User: The target is a GNAT acetyltransferase domain-containing protein from Demequina.

Target sequence: MTELVLRTDAAVTAAQYVEAVRLTAIASRMPLDSPEVIEAALAASDILVTAWDGDRLVGFLRAVTDFQLICYLQELGVVEGYQGAGVGLELQRLMRGMLGPRCKVRVSEAPSAAGYYARVGYRRHDRSWELLPGEPLG

Starting minibinder sequence: MDIRLEFVEKLAEKFKHPELERAVEKLRFAIKVRPKLSFKILSGIVIQKMQQLKIIEPKDLKELKEYVKKVEKALK

Modelled complex:
């Protein structure tokens, strides 16, 4: 019915990104009422691959990477109604095509997306740790 | 001499924005491990970054995109 266009070169405003994120499982994990934070994160990203239905952003992949050793996949989302057509996998293939042969990709899956990354070929990485904002180091 | 890098390095030199310079530096190394990265993909990433950083005006953006199309066509 509608042809989606995947882009590696499209700019995304904070408003577009927020609108798309709200329609995905990761909405609750993002500071969507702070567009200046979203804008800064978009500007700092090394990889931003997008999927479009006309002028509507319906899929996104945002990553930070050195291209050589590690790529952190910060968000991967496909808007409700566009899921199940392989868009999320295609976004990841575009990302992988930019990365070197030694570059690992790591992601923290949203609870509502449990099992997705295992199904598409990611291996569980049990050695991850996080220090939350405001918690002491020591 | 890598013609893909010359274009994006000139953009970084012209605008002298630290975040753009860092992006181009990372891409300089990315080409070494992915030598088949196309001029279109590389230039697209840099132009996207310029837009996200708000350091390029719409009229100049149109000209850059047309230039990229011209160069991409010539490289085939």
């Amino acid at each position: 019915m509608t042809e989606l266009v995947l882009r590696t070169d499209a700019a995304v405003t904070a408003a577009q990104y927020v609108e798309a994120v709200r329609l995905t499982a990761i909405a609750s994990r993002m500071p969507l009422d702070s567009p200046e934070v979203i804008e800064a994160a978009l500007a700092a990203s090394d990889i931003l691959v997008t999927a479009w239905d006309g002028d509507r952003l319906v899929g996104f992949l945002r990553a930070v990477t050195d291209f050589q050793l590690i790529c952190y996949l910060q968000e991967l989302g496909v808007v409700e109604g566009y899921q199940g057509a392989g868009v999320g996998l295609e976004l990841q293939r575009l990302m992988r095509g930019m990365l070197g042969p030694r570059c690992k990709v790591r992601v923290s899956e949203a609870p509502s997306a449990a099992g997705y990354y295992a199904r598409v070929g990611y291996r569980r990485h049990d050695r991850s740790w996080e220090l939350l904002p405001g918690e002491p180091l020591g | 001499m890598d013609i893909r890098l010359e274009f994006v390095e000139k953009l970084a030199e012209k605008f002298k924005h630290p975040e753009l310079e860092r992006a181009v530096e990372k891409l300089r190394f990315a080409i070494k491990v992915r030598p088949k990265l196309s001029f279109k993909i590389l230039s697209g990433i840099v132009i996207q970054k310029m837009q996200q950083l708000k350091i390029i005006e719409p009229k100049d953006l149109k000209e850059l995109k047309e230039y990229v199309k011209k160069v991409e066509k010539a490289l085939k």

Expert: Every structure and every effect on binding described here is computed, not measured.

User: The first trial changes the binder's Lys10 to Phe. What happens?

Expert: The design ranks about the same, so the mutation is not kept. Position 10 lies in the binder's first helix, where neither the charged lysine nor the aromatic ring makes steady contact with the target.

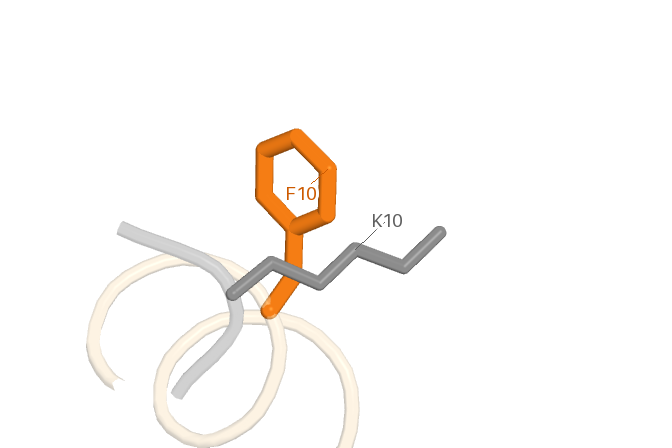
Lys10 to Phe, with no target residue near enough to draw; close-ups show the old side chain in gray, the new in orange and target residues in blue. Here and below, any dashes link polar atoms that lie close in one sampled model; only those that persist from model to model count as bonds in the text.

User: What about Lys54 to His?

Expert: The ranking holds level, and Lys54 stays. From a binder loop, the lysine forms a salt bridge with the target's Glu39, while histidine gives that carboxylate a hydrogen bond. One polar contact seems able to stand in for the other.

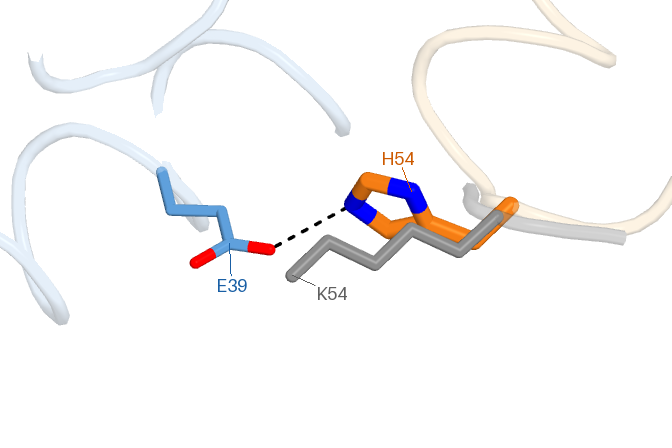
Lys54 to His, beside the target's Glu39.

User: And Phe29 to Leu together with Gln48 to Ala?

Expert: That pair ranks worse and is dropped. In the starting binder, Phe29 in the second helix makes a backbone hydrogen bond to the target's Gln68. Gln48, in the third helix, lies against the target's Asp9, Ala10 and Leu48 and hydrogen-bonds to the backbone of the latter two.

The mutant cannot be placed reliably on the target, so there are no new contacts to read. Alanine lacks glutamine's reach and its amide, which could explain the result, but the two mutations cannot be judged separately.

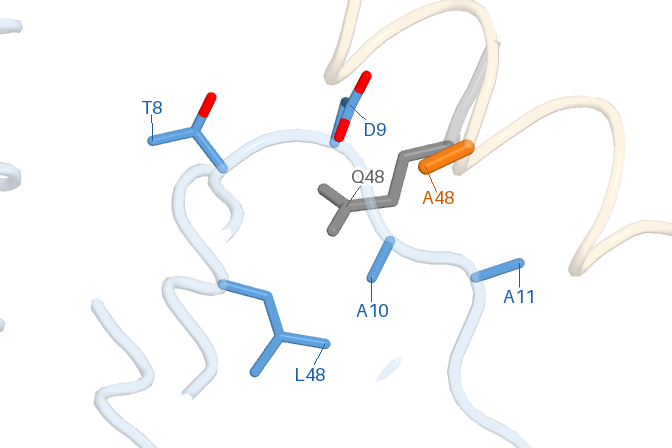
Gln48 to Ala, with the target's Thr8, Asp9, Ala10, Ala11 and Leu48.

User: How does Arg34 to Asn fare?

Expert: It ranks far better and becomes the best design so far. Arg34, in the loop after the binder's second helix, hydrogen-bonds to the backbone of the target's Leu99. Asparagine keeps that bond and also rests against the target's Gly100. A short amide may suit this exposed backbone better than a long, flexible, charged side chain.

Contacts shift elsewhere too. The binder's Phe29 settles against the target's Gln68, and its Ile47 and Gln51 gain contacts with the target's Asp9. Meanwhile, the binder's Ala30 leaves the target's Phe67, and Gln48 loses its hydrogen bonds.

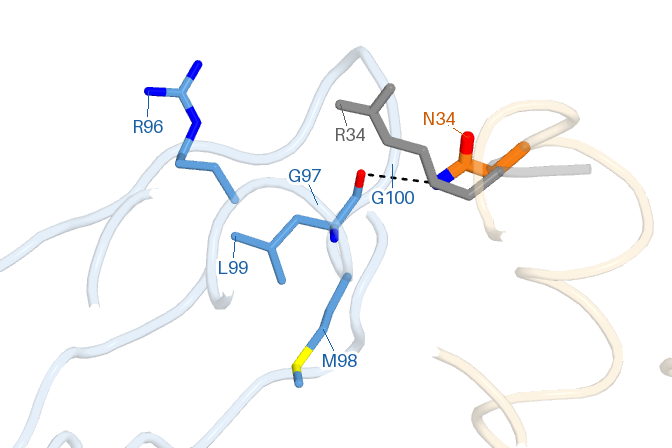
Arg34 to Asn, along the target's stretch from Arg96 to Gly100.

User: What do Lys26 to Leu and Phe29 to Leu do together?

Expert: They rank worse than the best design so far, and neither is kept. Lys26, in the binder's second helix, forms a salt bridge with the target's Asp46, hydrogen-bonds to the backbone of Thr65 and lies against Phe67. The binder's Phe29 touches the target's Gln68. Neither leucine holds a steady contact, though the binder's Ile41 gains one with the target's Gly97.

Leucine cannot replace lysine's charge or its hydrogen bond, which is a plausible cause. However, Phe29 to Leu also appears in the earlier pair that ranks worse, so it may contribute.

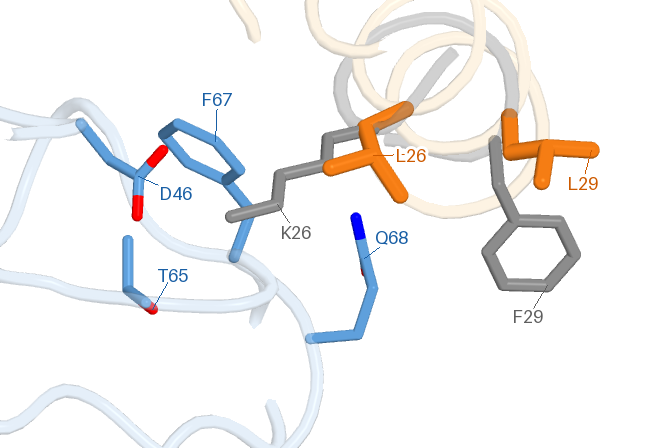
Lys26 to Leu and Phe29 to Leu, with the target's Asp46, Thr65, Phe67 and Gln68.

User: What comes of Ile55 to Leu?

Expert: The design ranks worse, so Ile55 remains. Neither side chain at this binder loop position steadily touches the target. Elsewhere, the binder's Phe29, Ile47 and Gln52 lose contacts with the target's Gln68, Asp9 and Leu42, respectively, while Ala30 and Gln48 recover earlier ones. The effect may be indirect, and the contacts give no clear explanation.

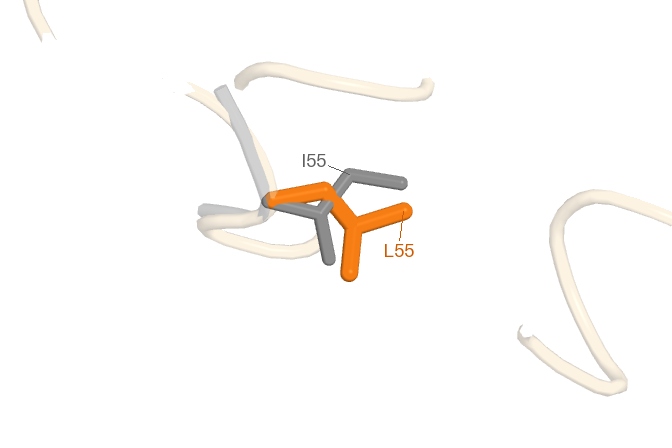
Ile55 to Leu, with no target residue close enough to be drawn.

User: And Ile41 to Ser?

Expert: This one ranks better and is carried forward alongside Asn34. Ile41, in the binder's third helix, sits against the target's Met98, whereas serine only grazes Gly97 and Met98. Two other binder residues gain contacts: Leu37 with the target's Met98, and Ile45 with its Phe67. The smaller side chain may leave room for these hydrophobic neighbors to settle onto the target.

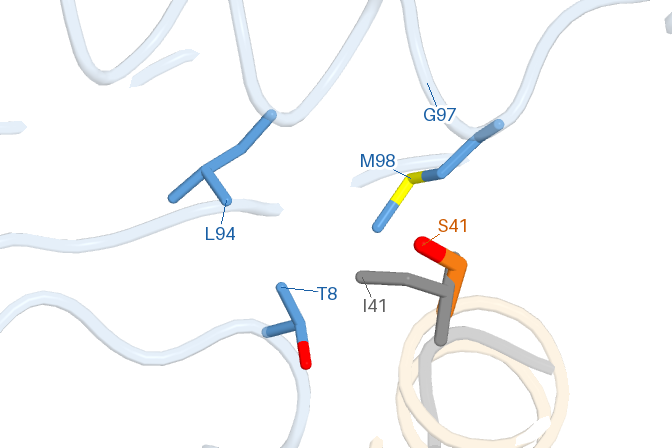
Ile41 to Ser, near the target's Thr8, Leu94, Gly97 and Met98.

User: How about Leu37 to Phe with Glu72 to Leu?

Expert: The ranking is essentially unchanged, and the pair is set aside. In the binder loop, Leu37 touches the target's Met98, and phenylalanine reaches Phe67 as well. The binder's Ala30 and Ser41 gain contacts with this same hydrophobic patch, but its Gln52 loses touch with the target's Ala11. Position 72, in the binder's fourth helix, has no steady target contact before or after.

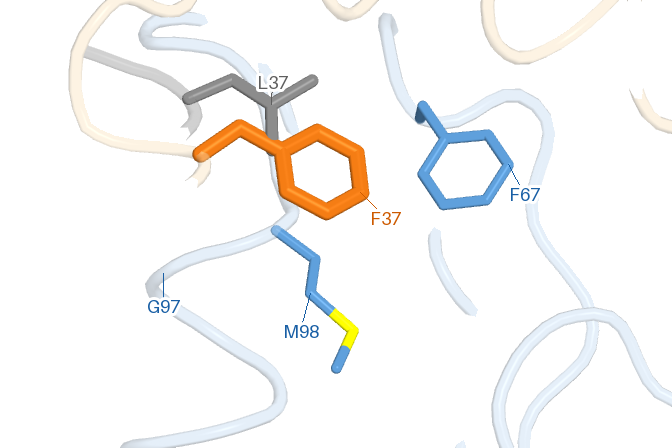
Leu37 to Phe, with the target's Phe67, Gly97 and Met98.

User: What does Leu37 to Phe do alone?

Expert: It also ranks about the same and is not adopted. The ring again spans the target's Phe67 and Met98, and the binder's Gln48 regains a hydrogen bond to the backbone of the target's Ala10. However, the binder's Lys49 and Gln52 lose hydrogen bonds to the backbone of the target's Ser45 and Val12, so gains and losses may cancel. The similar result suggests that Glu72 to Leu matters little.

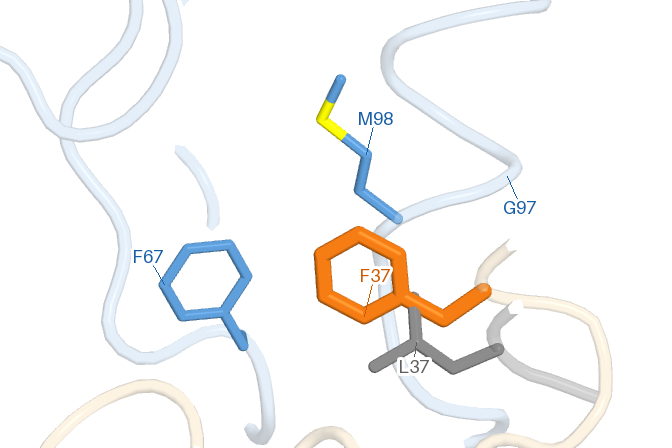
Leu37 to Phe as a single mutation, beside the target's Phe67, Gly97 and Met98.

User: And Val33 to Thr combined with Leu37 to Phe?

Expert: Together they rank better, and both join the best design so far. Val33, in the binder's second helix, only brushes the target's Gln68. Threonine is similar in shape but carries a hydroxyl, and it both rests against Gln68 and hydrogen-bonds to it. Phe37 covers the target's Phe67 and Met98 as before.

The binder's Asn34 adds a hydrogen bond to the backbone of the target's Gly97, while Gln52 loses some contact and Lys54 loses its salt bridge. Since Phe37 alone makes no difference, Thr33 appears to tip the balance, though it may need the ring alongside it.

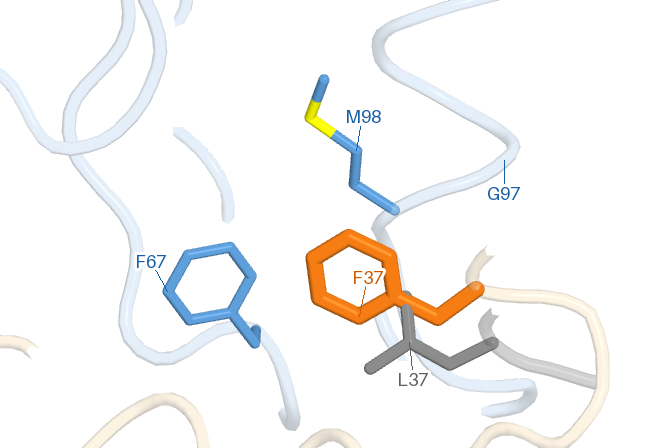
Leu37 to Phe, from the pair with Val33 to Thr, shown with the target's Phe67, Gly97 and Met98.

User: What happens with Phe29 to Tyr and Leu53 to Met?

Expert: The design ranks better, and both mutations are kept. Where the binder's Phe29 lies against the target's Gln68, Tyr29 makes a hydrogen bond to it through the backbone, so the new hydroxyl is not an evident cause. Leu53, in the binder's third helix, has no steady target contact, and the longer methionine just reaches the target's Ala43.

The binder's Gln52 regains contact with the target's Leu42, while Gln48 loses hydrogen bonds and Lys26 lies less closely against the target's Asp46. These small shifts do not clearly explain the gain, and neither mutation can take sole credit.

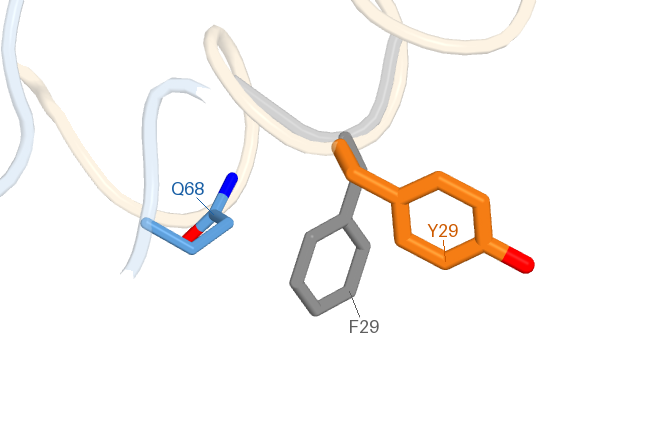
Phe29 to Tyr, next to the target's Gln68.

User: How do Phe37 to Tyr and Ile45 to Arg fare?

Expert: They rank far worse and are discarded. The binder's Phe37 and Ile45 both rest on the target's Phe67 and Met98, and the mutant has no dependable predicted position on the target. Adding a hydroxyl and a bulky charged group at a hydrophobic patch probably disrupts it, because burying polar groups without partners is costly. Either mutation or both could be responsible.

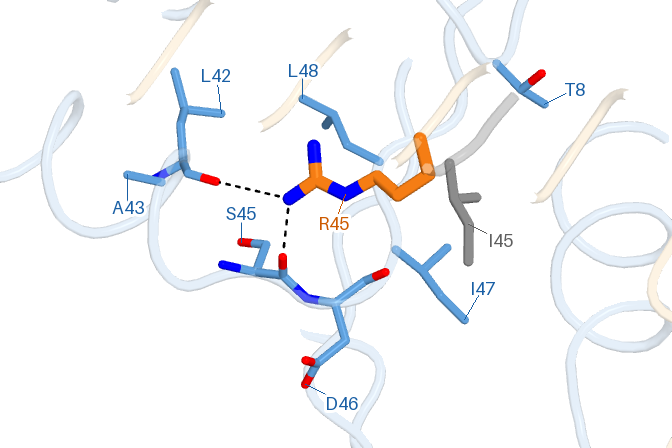
Ile45 to Arg, with the target's Thr8, Leu42, Ala43 and Ser45 through Leu48.

User: What about Leu27 to Met?

Expert: There is no real change in rank, so Leu27 stays. Both side chains reach the target's Phe67 from the binder's second helix, although the binder's Ala30 loses its own contact with that ring. Either hydrophobic residue seems to serve here.

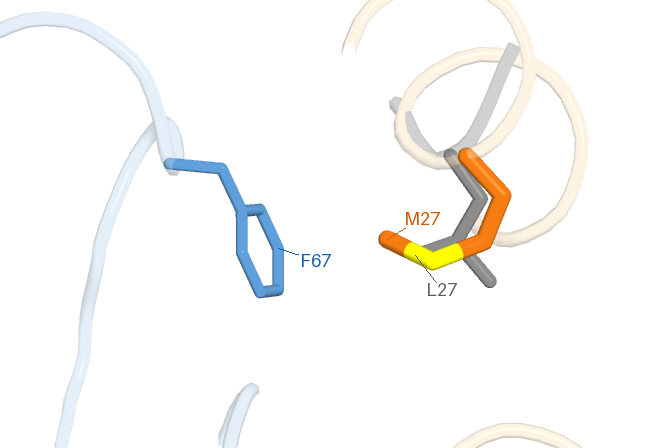
Leu27 to Met, against the target's Phe67.

User: And Phe37 to Ile?

Expert: Isoleucine ranks worse, and Phe37 is retained. The new side chain touches the target's Met98 but not Phe67, and the binder's Ala30 also comes away from Phe67. The binder's Asn34 gains contact with the target's Pro101 but loses its hydrogen bonds to the backbone of Gly97 and Met98, suggesting that the loop sits differently.

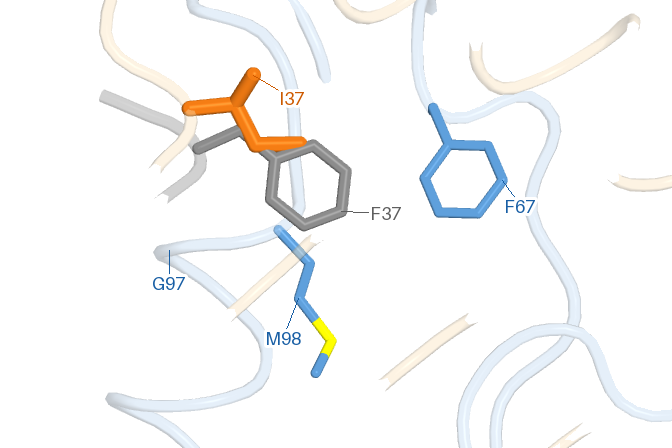
Phe37 to Ile, with the target's Phe67, Gly97 and Met98.

User: What does Phe37 to Val do?

Expert: It ranks worse as well and is not kept. Valine reaches only the target's Met98, and the binder's Asn34 shifts just as it does with isoleucine. Missing the target's Phe67 may not be the whole reason, since Leu37 also misses it yet ranks level with phenylalanine in an earlier design. Unlike leucine, valine and isoleucine branch right next to the backbone, which may hinder the loop from positioning Asn34.

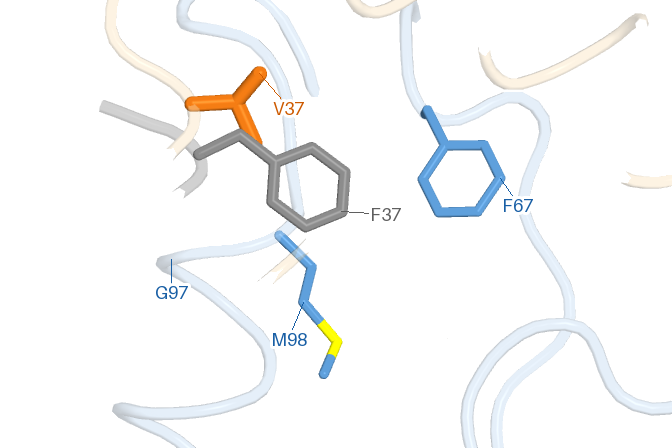
Phe37 to Val, with the target's Phe67, Gly97 and Met98.

User: How does Ala30 to His turn out?

Expert: It ranks about level with the best design so far, so Ala30 stays. Alanine, in the binder's second helix, touches only the target's Phe67. Histidine also reaches the target's Leu99 and hydrogen-bonds to Gln68 and the backbone of Met98, while the binder's Tyr29 settles against Gln68.

In exchange, the binder's Thr33 loses its hold on the target's Gln68, and Asn34 loses its bond to the target's Gly97. Histidine seems to replace its neighbors' contacts more than add to them.

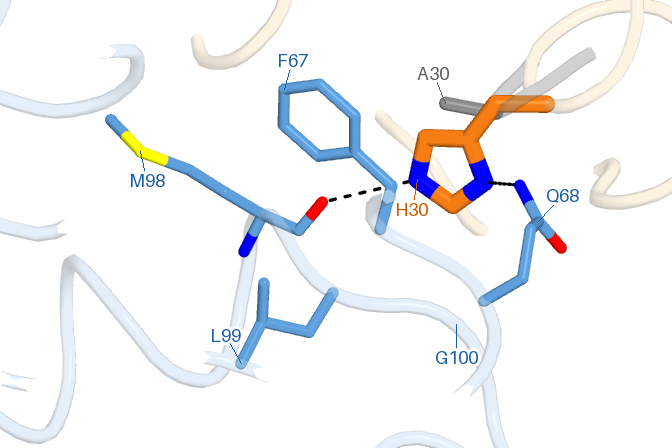
Ala30 to His, among the target's Phe67, Gln68, Met98, Leu99 and Gly100.

User: Which design is best overall, and what does this target want from a binder?

Expert: The best carries Phe29 to Tyr, Val33 to Thr, Arg34 to Asn, Leu37 to Phe, Ile41 to Ser and Leu53 to Met. It ranks far better than the start, and its interface is predicted with confidence.

Final sequence: MDIRLEFVEKLAEKFKHPELERAVEKLRYAIKTNPKFSFKSLSGIVIQKMQQMKIIEPKDLKELKEYVKKVEKALK

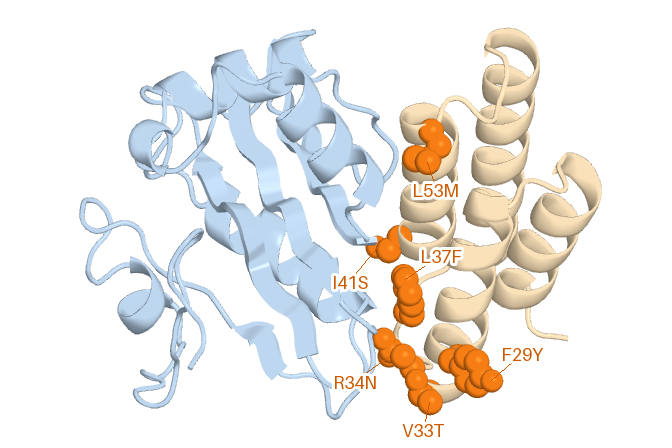
The whole final complex, with the target in pale blue, the binder in pale orange and side chains that differ from the start as orange spheres.

The predictions favor hydrophobic cover for the target's Phe67 and Met98, supplied by the binder's Leu27, Ala30, Phe37 and Ile45, with a small residue at 41. Beside that patch, they favor short polar side chains: Asn34 for the target's backbone from Gly97 to Leu99, and Thr33 for its Gln68. Tyr29 and Met53 are favored as a pair.

The modelled interface also rests on the binder's Lys26, which pairs with the target's Asp46, and on the third helix. There, Ile47, Gln48, Gln51 and Gln52 line the target's loop from Asp9 to Val12, and Lys49 bonds to the backbone of the target's Ala43 and Ser45.

The predictions disfavor valine or isoleucine at binder position 37, leucine at 55, and Tyr37 combined with Arg45. They also disfavor Leu29 paired with the loss of either Lys26 or Gln48. Extra contacts bring no predicted gain when they merely replace those a neighbor already makes.